# Fitting a nanobody to an ester cyclase

How can one binder accommodate oily side chains, charged groups and exposed backbone at the same site? Nonpolar surface benefits from being covered, but a polar group cut off from water needs a new partner. This bacterial ester cyclase, from Pseudomonadota, posed both problems to a series of nanobody variants. All structures and outcomes described here were model predictions, not experimental results.

The target sequence: MENITLVKGFYEAFNIPSKPMLDRVLADDWVDIPLASGQGPGRDGMKAALDGFLASFPDFHVKNEDFIANGDKVVVRSTITATQHGVFAGVPATGKALKITAIDIHKICNGRVLETWHVEDWLSALFQIGAMPPKL

The starting nanobody: ELQLVESGGGLVQAGGSLTVSCAASGRTFSISVMGWSRQAPGKERELVAGINNFGKTKYADTVKGRFTISRDNAKNTLYLQMNSLKPEDTAMYYCAAIVGRIRFSGKTYWGQGTQVTVSG

Predicted complex (target, then binder):
Amino acid sequence: MENITLVKGFYEAFNIPSKPMLDRVLADDWVDIPLASGQGPGRDGMKAALDGFLASFPDFHVKNEDFIANGDKVVVRSTITATQHGVFAGVPATGKALKITAIDIHKICNGRVLETWHVEDWLSALFQIGAMPPKL
Amino acid sequence: ELQLVESGGGLVQAGGSLTVSCAASGRTFSISVMGWSRQAPGKERELVAGINNFGKTKYADTVKGRFTISRDNAKNTLYLQMNSLKPEDTAMYYCAAIVGRIRFSGKTYWGQGTQVTVSG
Repeated sequence: MENITLVKGFYEAFNIPSKPMLDRVLADDWVDIPLASGQGPGRDGMKAALDGFLASFPDFHVKNEDFIANGDKVVVRSTITATQHGVFAGVPATGKALKITAIDIHKICNGRVLETWHVEDWLSALFQIGAMPPKL
Repeated sequence: ELQLVESGGGLVQAGGSLTVSCAASGRTFSISVMGWSRQAPGKERELVAGINNFGKTKYADTVKGRFTISRDNAKNTLYLQMNSLKPEDTAMYYCAAIVGRIRFSGKTYWGQGTQVTVSG
């Protein structure tokens, strides 16, 4: 129960948004697995990544659909919704909405999230927003 | 850094088959979301097929059931097998990659394209 409450703070950091919430939830040596291209390590890297993502998707929202806690791990199934109002993946703003599933596995140590393994259905998101290359 | 070079385009009769390939150079191929887009004369470029780093695929409705995307991470190569080709499939076909598992950011790389022409 405490681990689920802690992990909810990770998603609140995106939804509010709140960078100080990331400092309260994530360990100093937290690892994001995988680390996105252009994402720096640790909490500071996540804060910068959040800024970039919200610039493209200012209405970004993560709805937690399911929590499974066992031992030092919490698995979260979520729905991500957003509307593209800025450049994303080299694609100019489309104004189109996306809705995709995400799954995260958080490993908790000493009351903080130490590791987050994650997958998001960004392939579906690209089709939903019609990701097109920059014109020549 | 990722460089993409398409090959295998050409002239084919309607109803025929063709495979186009995309050779990638760079350390990030195996972690990239890859895809094929096409641009017909006078039309916007459209995404026709995509594949993530785990091999899950998606297709535009216009090609579903006829086209198959695949990747060979050992060879850093992306493929598009095109069957039951129609004149409407005539286009320049571009390979694309989005580097860095695109959770919160990413950069798209494009090749120069390979021409597919379907006659009949």

Residues were numbered sequentially along each chain, not by an antibody scheme. Each step made substitutions in the parent sequence, the best nanobody up to that point, and was compared with it.

## Step 1: Gly50Ala + Arg101Lys

The starting nanobody could not be placed reliably on the target, so its contacts were unknown. This step added a methyl group at Gly50 in CDR2 and exchanged Arg101 in CDR3 for another positive residue. Predicted binding was weaker. The placement remained uncertain, offering no structural explanation.

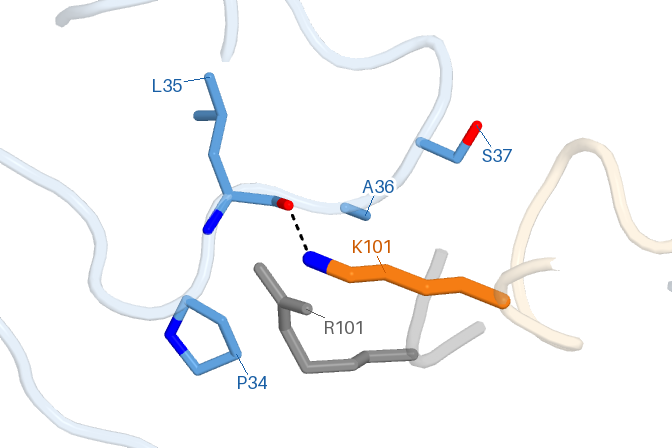
Arg101Lys with target Pro34, Leu35, Ala36 and Ser37, showing the old side chain in gray, the new in orange and target residues in blue. Here and below, any dashes link polar atoms that lie close in one sampled model; some don't hold up in repeat predictions, and the text doesn't count them.

## Step 2: Gly50Lys + Ile102Leu

Here Gly50 acquired a long, charged side chain, and Ile102 in CDR3 became its differently branched isomer. Neither had known contacts. The pair was predicted to diminish binding, again without a dependable pose.

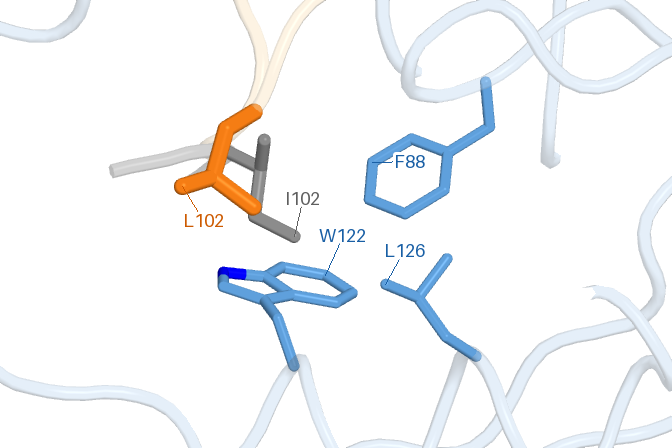
Ile102Leu with target Phe88, Trp122 and Leu126.

## Step 3: Gly50Ile + Ile102Met

The same binder positions next received a branched hydrocarbon and a flexible, sulfur-containing chain. The modelled interaction got weaker, and the complex was too uncertain to show why.

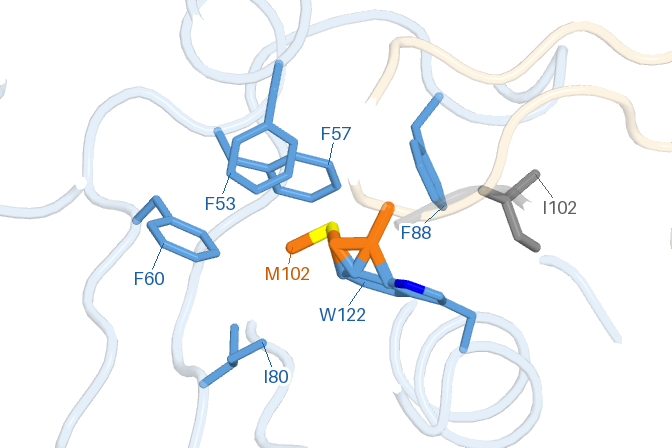
Ile102Met, with the old binder laid onto the new pose, among target Phe53, Phe57, Phe60, Ile80, Phe88 and Trp122.

## Step 4: Gly50Leu + Val99Leu

Leucine replaced both Gly50 and the CDR3 residue Val99, whose partners were also unknown. This was expected to reduce affinity, and no clear pose emerged. Every variant with a side chain at position 50 had lost ground. Space there may have been tight, although a second substitution always clouded the comparison.

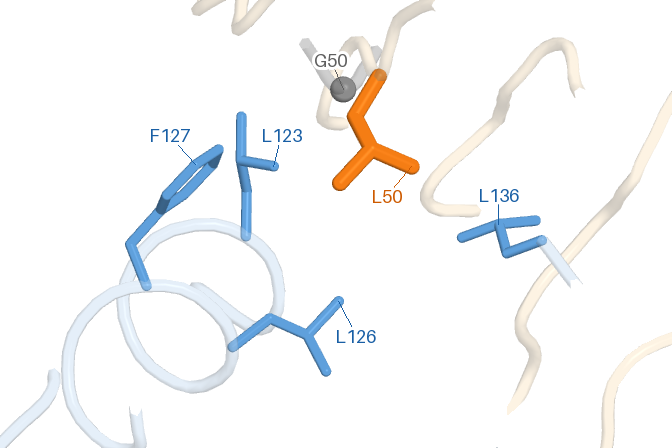
Gly50Leu with target Leu123, Leu126, Phe127 and Leu136.

## Step 5: Tyr59His

Tyr59 in CDR2, with no assignable contacts, took on a smaller, more polar ring. Predicted binding was essentially unchanged. The pose stayed unresolved, and tyrosine was retained.

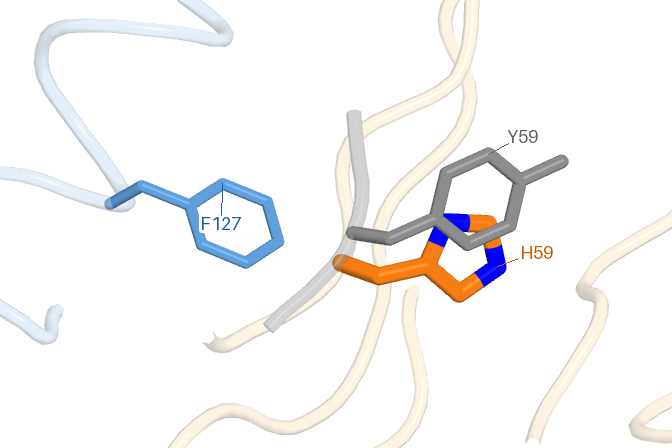
Tyr59His with target Phe127.

## Step 6: Ile98Arg

This substitution put a positive charge in place of nonpolar Ile98 in CDR3, another residue without known partners. The modelled interaction weakened. Charge may have been unwelcome there, but no reliable contacts supported that reading.

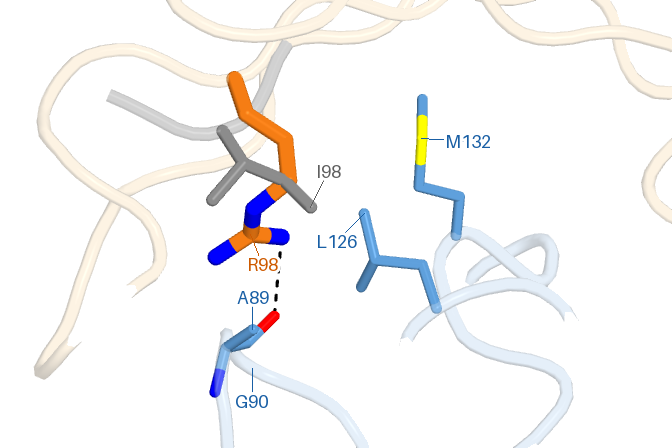
Ile98Arg with target Ala89, Gly90, Leu126 and Met132.

## Step 7: Arg101Leu

Still in the starting sequence, with its undefined interface, Arg101 gave up its charge for a shorter hydrocarbon chain. Predicted binding was far stronger, and this variant became the parent sequence.

A credible pose now appeared, with Leu101 resting against target Phe88, Trp122 and Leu126. These nonpolar side chains would offer no countercharge to arginine or lysine, whereas leucine could probably cover them without the cost of stripping water from a charge.

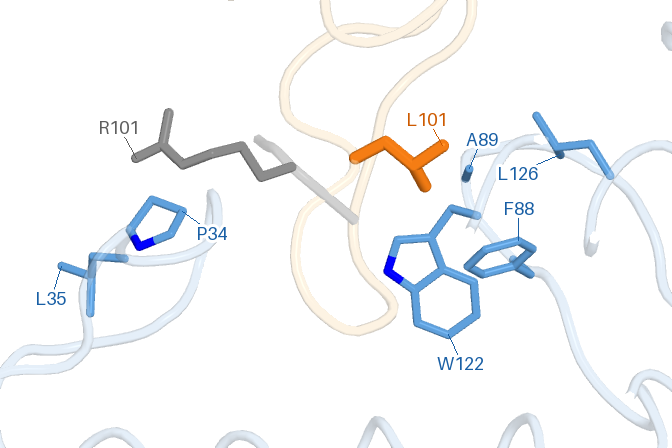
Arg101Leu with target Pro34, Leu35, Phe88, Ala89, Trp122 and Leu126.

## Step 8: Gly106Trp + Thr108Leu

Two CDR3 residues became larger and more hydrophobic. Gly106 had only grazed target Ala89 and Gly90, while Thr108 had hydrogen-bonded to the backbone of Ala89. The combination was expected to reduce affinity.

Trp106 lay against target Phe88, Ala89, Trp122 and Leu126, and Leu108 met target Pro133. However, binder Leu101 lost target Phe88, and binder Arg45 lost Pro133. The new side chains may have competed for surface that was already covered, while sacrificing the threonine's hydrogen bond.

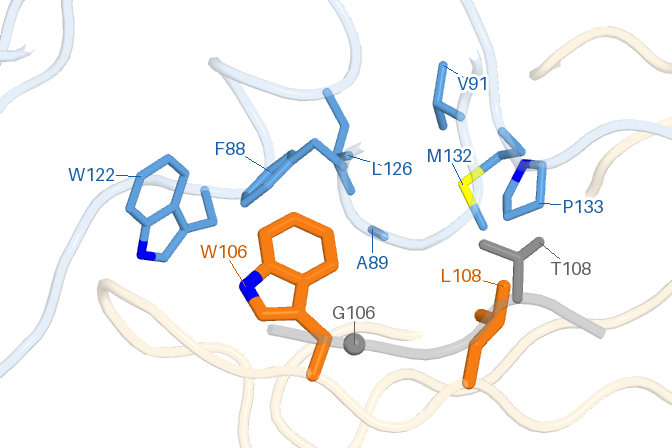
Gly106Trp + Thr108Leu with target residues including Phe88, Ala89, Trp122, Leu126 and Pro133.

## Step 9: Leu101Gly

This step removed the binder side chain that touched target Phe88, Trp122 and Leu126. It was predicted to diminish binding. Gly101 made only glancing contact with target Ala36, His118 and Trp122, and binder Ile102 shifted from target Pro34 and Ala36 to Trp122. Leucine therefore seemed to supply useful packing or backbone restraint, beyond simply lacking a charge.

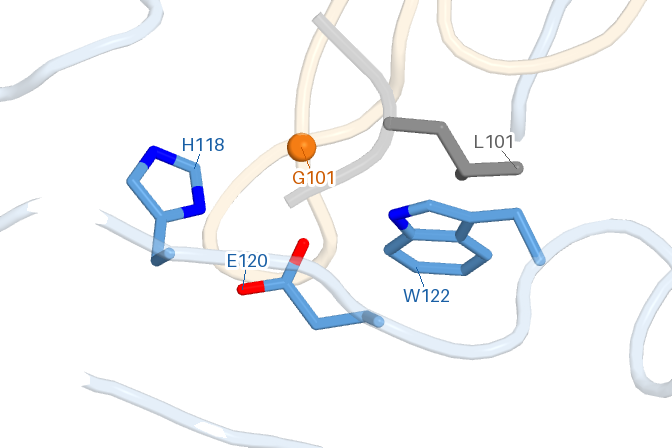
Leu101Gly, with the old binder laid onto the new pose, beside target His118, Glu120 and Trp122.

## Step 10: Lys58Gln

Neutral glutamine replaced Lys58 in CDR2, which had lain along target Leu123, Ser124 and Phe127. The modelled interaction held about steady, and lysine stayed. Gln58 still touched Leu123 and Phe127, suggesting that this target helix needed a chain to lie against more than it needed a charge at this position.

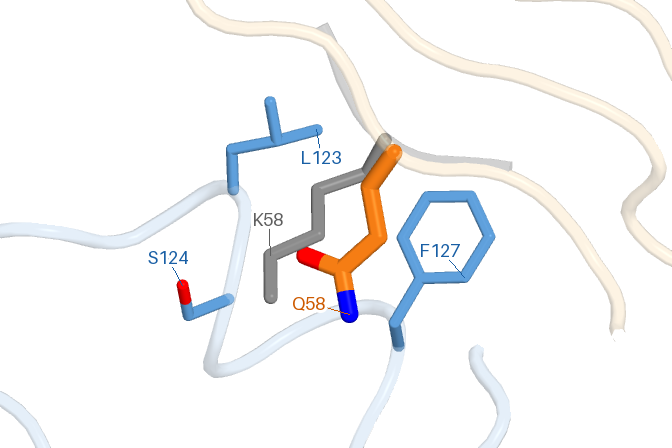
Lys58Gln with target Leu123, Ser124 and Phe127.

## Step 11: Ile102Ser + Thr108Phe

Ile102, which had touched target Pro34 and Ala36, became small and polar. Thr108, hydrogen-bonded to the target backbone at Ala89, became aromatic. Together they were predicted to boost binding, and both entered the parent sequence.

Ser102 contacted target Ala36 and used its backbone to hydrogen-bond to target Trp122, while Phe108 leaned on target Val91. Binder Gly100 also gained a backbone-to-backbone hydrogen bond with target Ser37. Serine may have let the loop settle as the ring added nonpolar contact, but their contributions could not be separated.

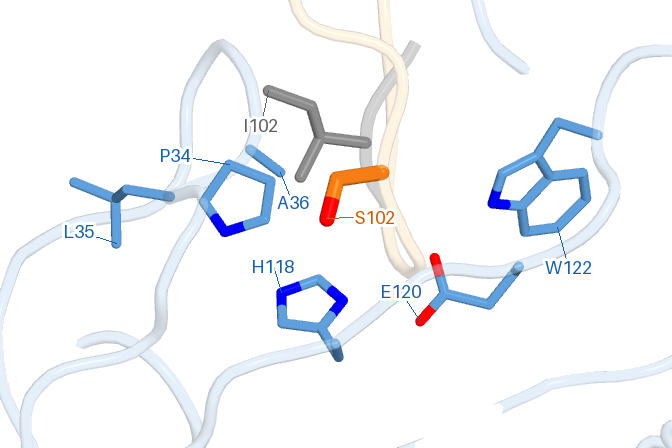
Ile102Ser with target Pro34, Leu35, Ala36, His118, Glu120 and Trp122.

## Step 12: Gly100Leu + Gly106Leu

Two CDR3 glycines became leucines. Gly100 had held the backbone bond to target Ser37, and Gly106 had brushed target Ser37 and Ala89. Expected affinity hardly moved, so the pair was not kept.

Leu106 reached target Phe88 and Trp122, while Leu100 only skimmed the surface. Binder Leu101 lost those same aromatic partners but gained a backbone hydrogen bond with target Gly38. Gains and losses apparently cancelled.

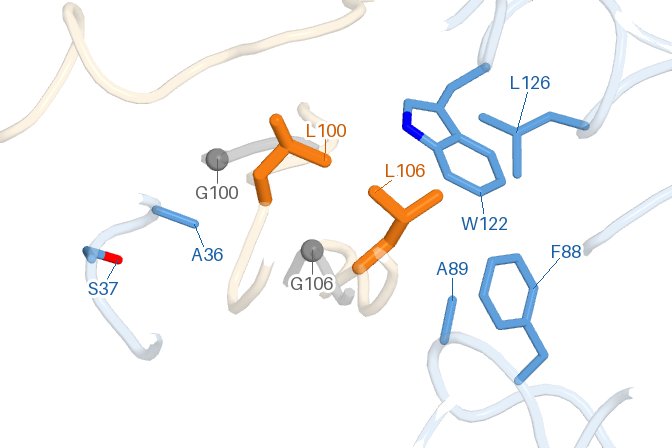
Gly100Leu + Gly106Leu with target Ala36, Ser37, Phe88, Ala89, Trp122 and Leu126.

## Step 13: Ser32Gln

Ser32 in CDR1, which had no persistent target contact, was lengthened to glutamine. Predicted binding stayed much the same, and serine remained. Gln32 found no steady partner either, as one might expect outside the interface.

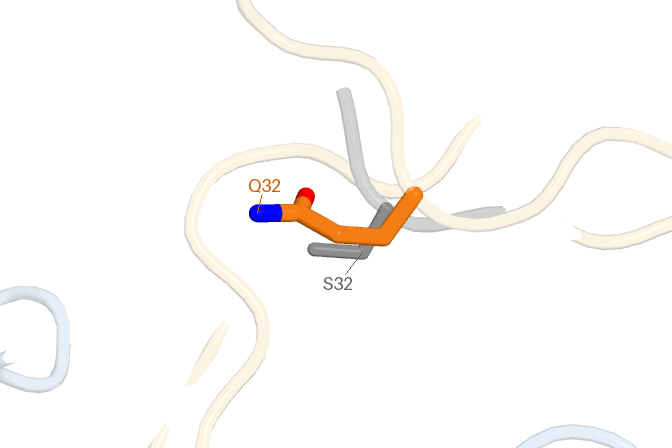
Ser32Gln, with no target residue close enough to draw.

## Step 14: Asn52Tyr + Arg103His

Rings replaced Asn52 in CDR2 and Arg103 in CDR3. The asparagine had touched target Leu123. The arginine had lain against target Phe10 and His118 and formed salt bridges with target Asp32, Asp104 and Glu120. The modelled interaction got far weaker.

Tyr52 kept Leu123 and hydrogen-bonded to target Asp121, but binder Lys56 lost its salt bridge to that aspartate and its hydrogen bond to target Ser124. His103 hydrogen-bonded to Glu120 yet formed no salt bridges. Shorter and mostly neutral, histidine was probably a poor match for the acidic cluster, although the disruption around Lys56 could also have mattered.

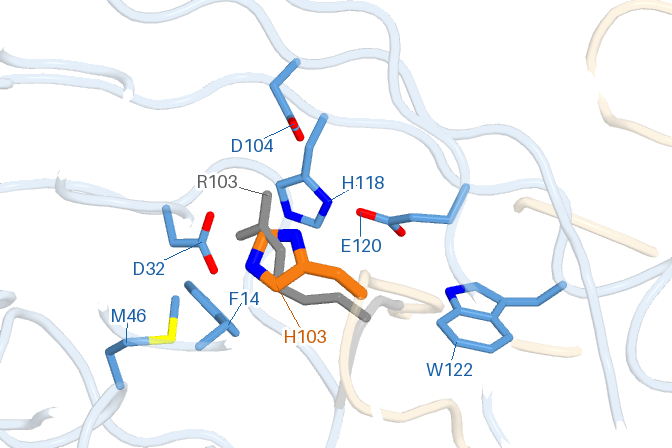
Arg103His with target residues including Asp32, Asp104, His118 and Glu120.

## Step 15: Gly100Arg + Phe108Val

Gly100, bonded through its backbone to target Ser37, gained a charged side chain, and Phe108 surrendered the ring that touched target Val91. Predicted binding was weaker.

Arg100 preserved the backbone bond but found no salt bridge. Val108 contacted target Ala89 and hydrogen-bonded to its backbone, while binder Leu101 lost target Phe88. An unpaired charge, reduced nonpolar coverage or both could have been responsible.

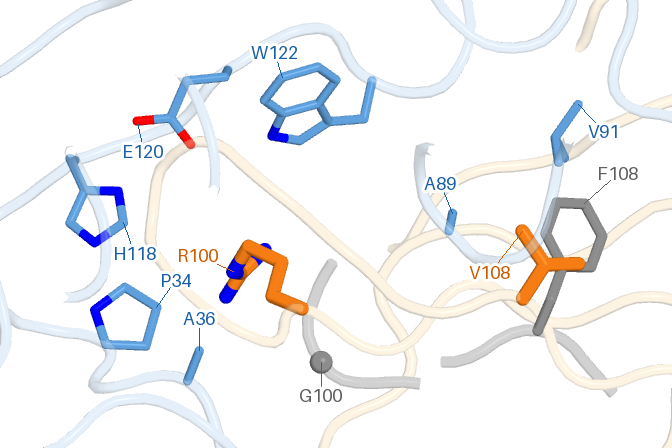
Gly100Arg + Phe108Val with target residues including Ala36, Ala89, Val91 and Trp122.

## Step 16: Ile98Phe + Gly100Leu

Ile98, which had touched target Leu126, became aromatic, and Gly100, still bonded to target Ser37, became leucine. The pair was expected to enhance affinity and was carried forward.

Phe98 spanned target Phe88, Ala89, Trp122 and Leu126, and both Leu100 and binder Val33 met Trp122. As in step 12, binder Leu101 traded its aromatic partners for a backbone bond with target Gly38. Because Gly100Leu appeared in both steps, Phe98 may have covered the vacated patch better than Leu106 had, though neither new substitution was tested alone.

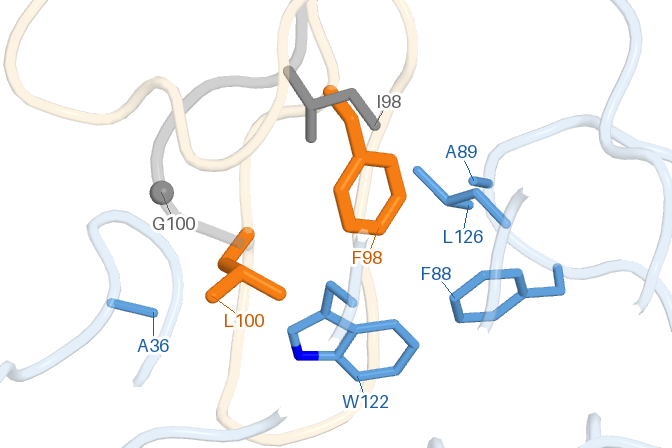
Ile98Phe + Gly100Leu with target Ala36, Phe88, Ala89, Trp122 and Leu126.

## Step 17: Lys58Phe

An aromatic ring replaced the binder lysine lying along target Leu123, Ser124 and Phe127. The substitution was predicted to diminish binding, so lysine stayed. Phe58 kept Leu123 and Phe127 and lost Ser124, but glutamine had done likewise without penalty. The contacts thus left the result unexplained; perhaps a flexible chain with a polar tip fitted better.

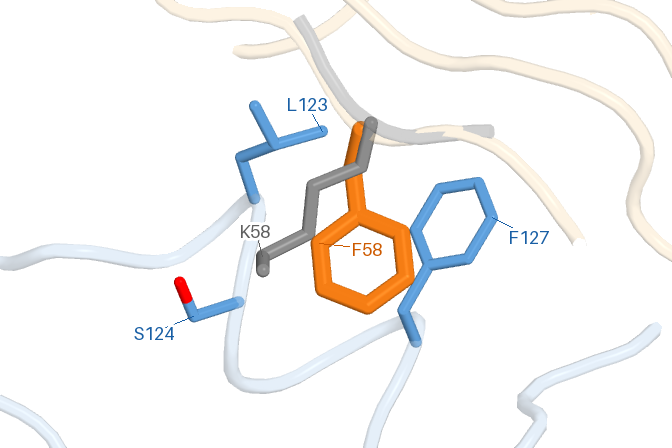
Lys58Phe with target Leu123, Ser124 and Phe127.

## The substitutions taken together

The best design came from step 16 and carried Ile98Phe + Gly100Leu + Arg101Leu + Ile102Ser + Thr108Phe, all in CDR3. Its predicted binding was far stronger than that of the start, although the interface was modelled with only moderate confidence.

Its sequence: ELQLVESGGGLVQAGGSLTVSCAASGRTFSISVMGWSRQAPGKERELVAGINNFGKTKYADTVKGRFTISRDNAKNTLYLQMNSLKPEDTAMYYCAAFVLLSRFSGKFYWGQGTQVTVSG

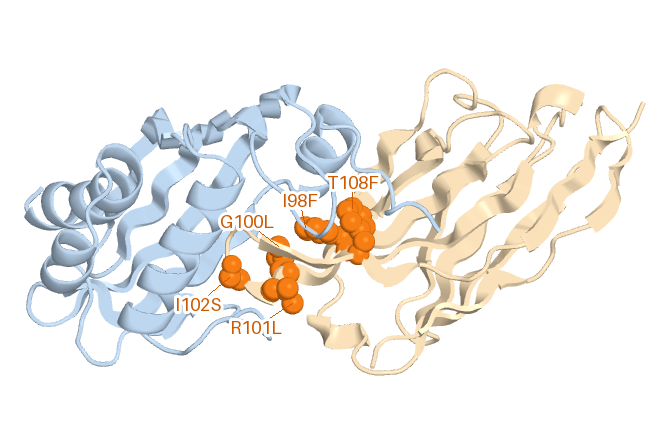
The whole final complex, with the target pale blue, the binder pale orange and side chains that differ from the start as orange spheres.

So what did this target want? The predictions favored nonpolar cover over target Phe88, Val91, Trp122 and Leu126, shared among binder Phe98, Leu100, Phe108 and Val33. Leucine was the best residue tried at binder position 101, though it ultimately engaged target Gly38 and Gln39 through its backbone, next to the small Ser102. Binder Phe104, never varied, sat among target Phe53, Phe60 and Ile80.

They also favored positive charge where the target offered acids: binder Arg103 against target Asp32, Asp104 and Glu120, and binder Lys56 against target Asp121. Lysine or glutamine suited binder position 58.

Among single binder substitutions, the predictions argued against arginine at 98, arginine or glycine at 101, and phenylalanine at 58. Less certainly, because these came in pairs, they disfavored enlarging Gly50, placing tyrosine at 52, arginine at 100 or tryptophan at 106, shrinking Phe108, and giving up the salt bridges of Arg103.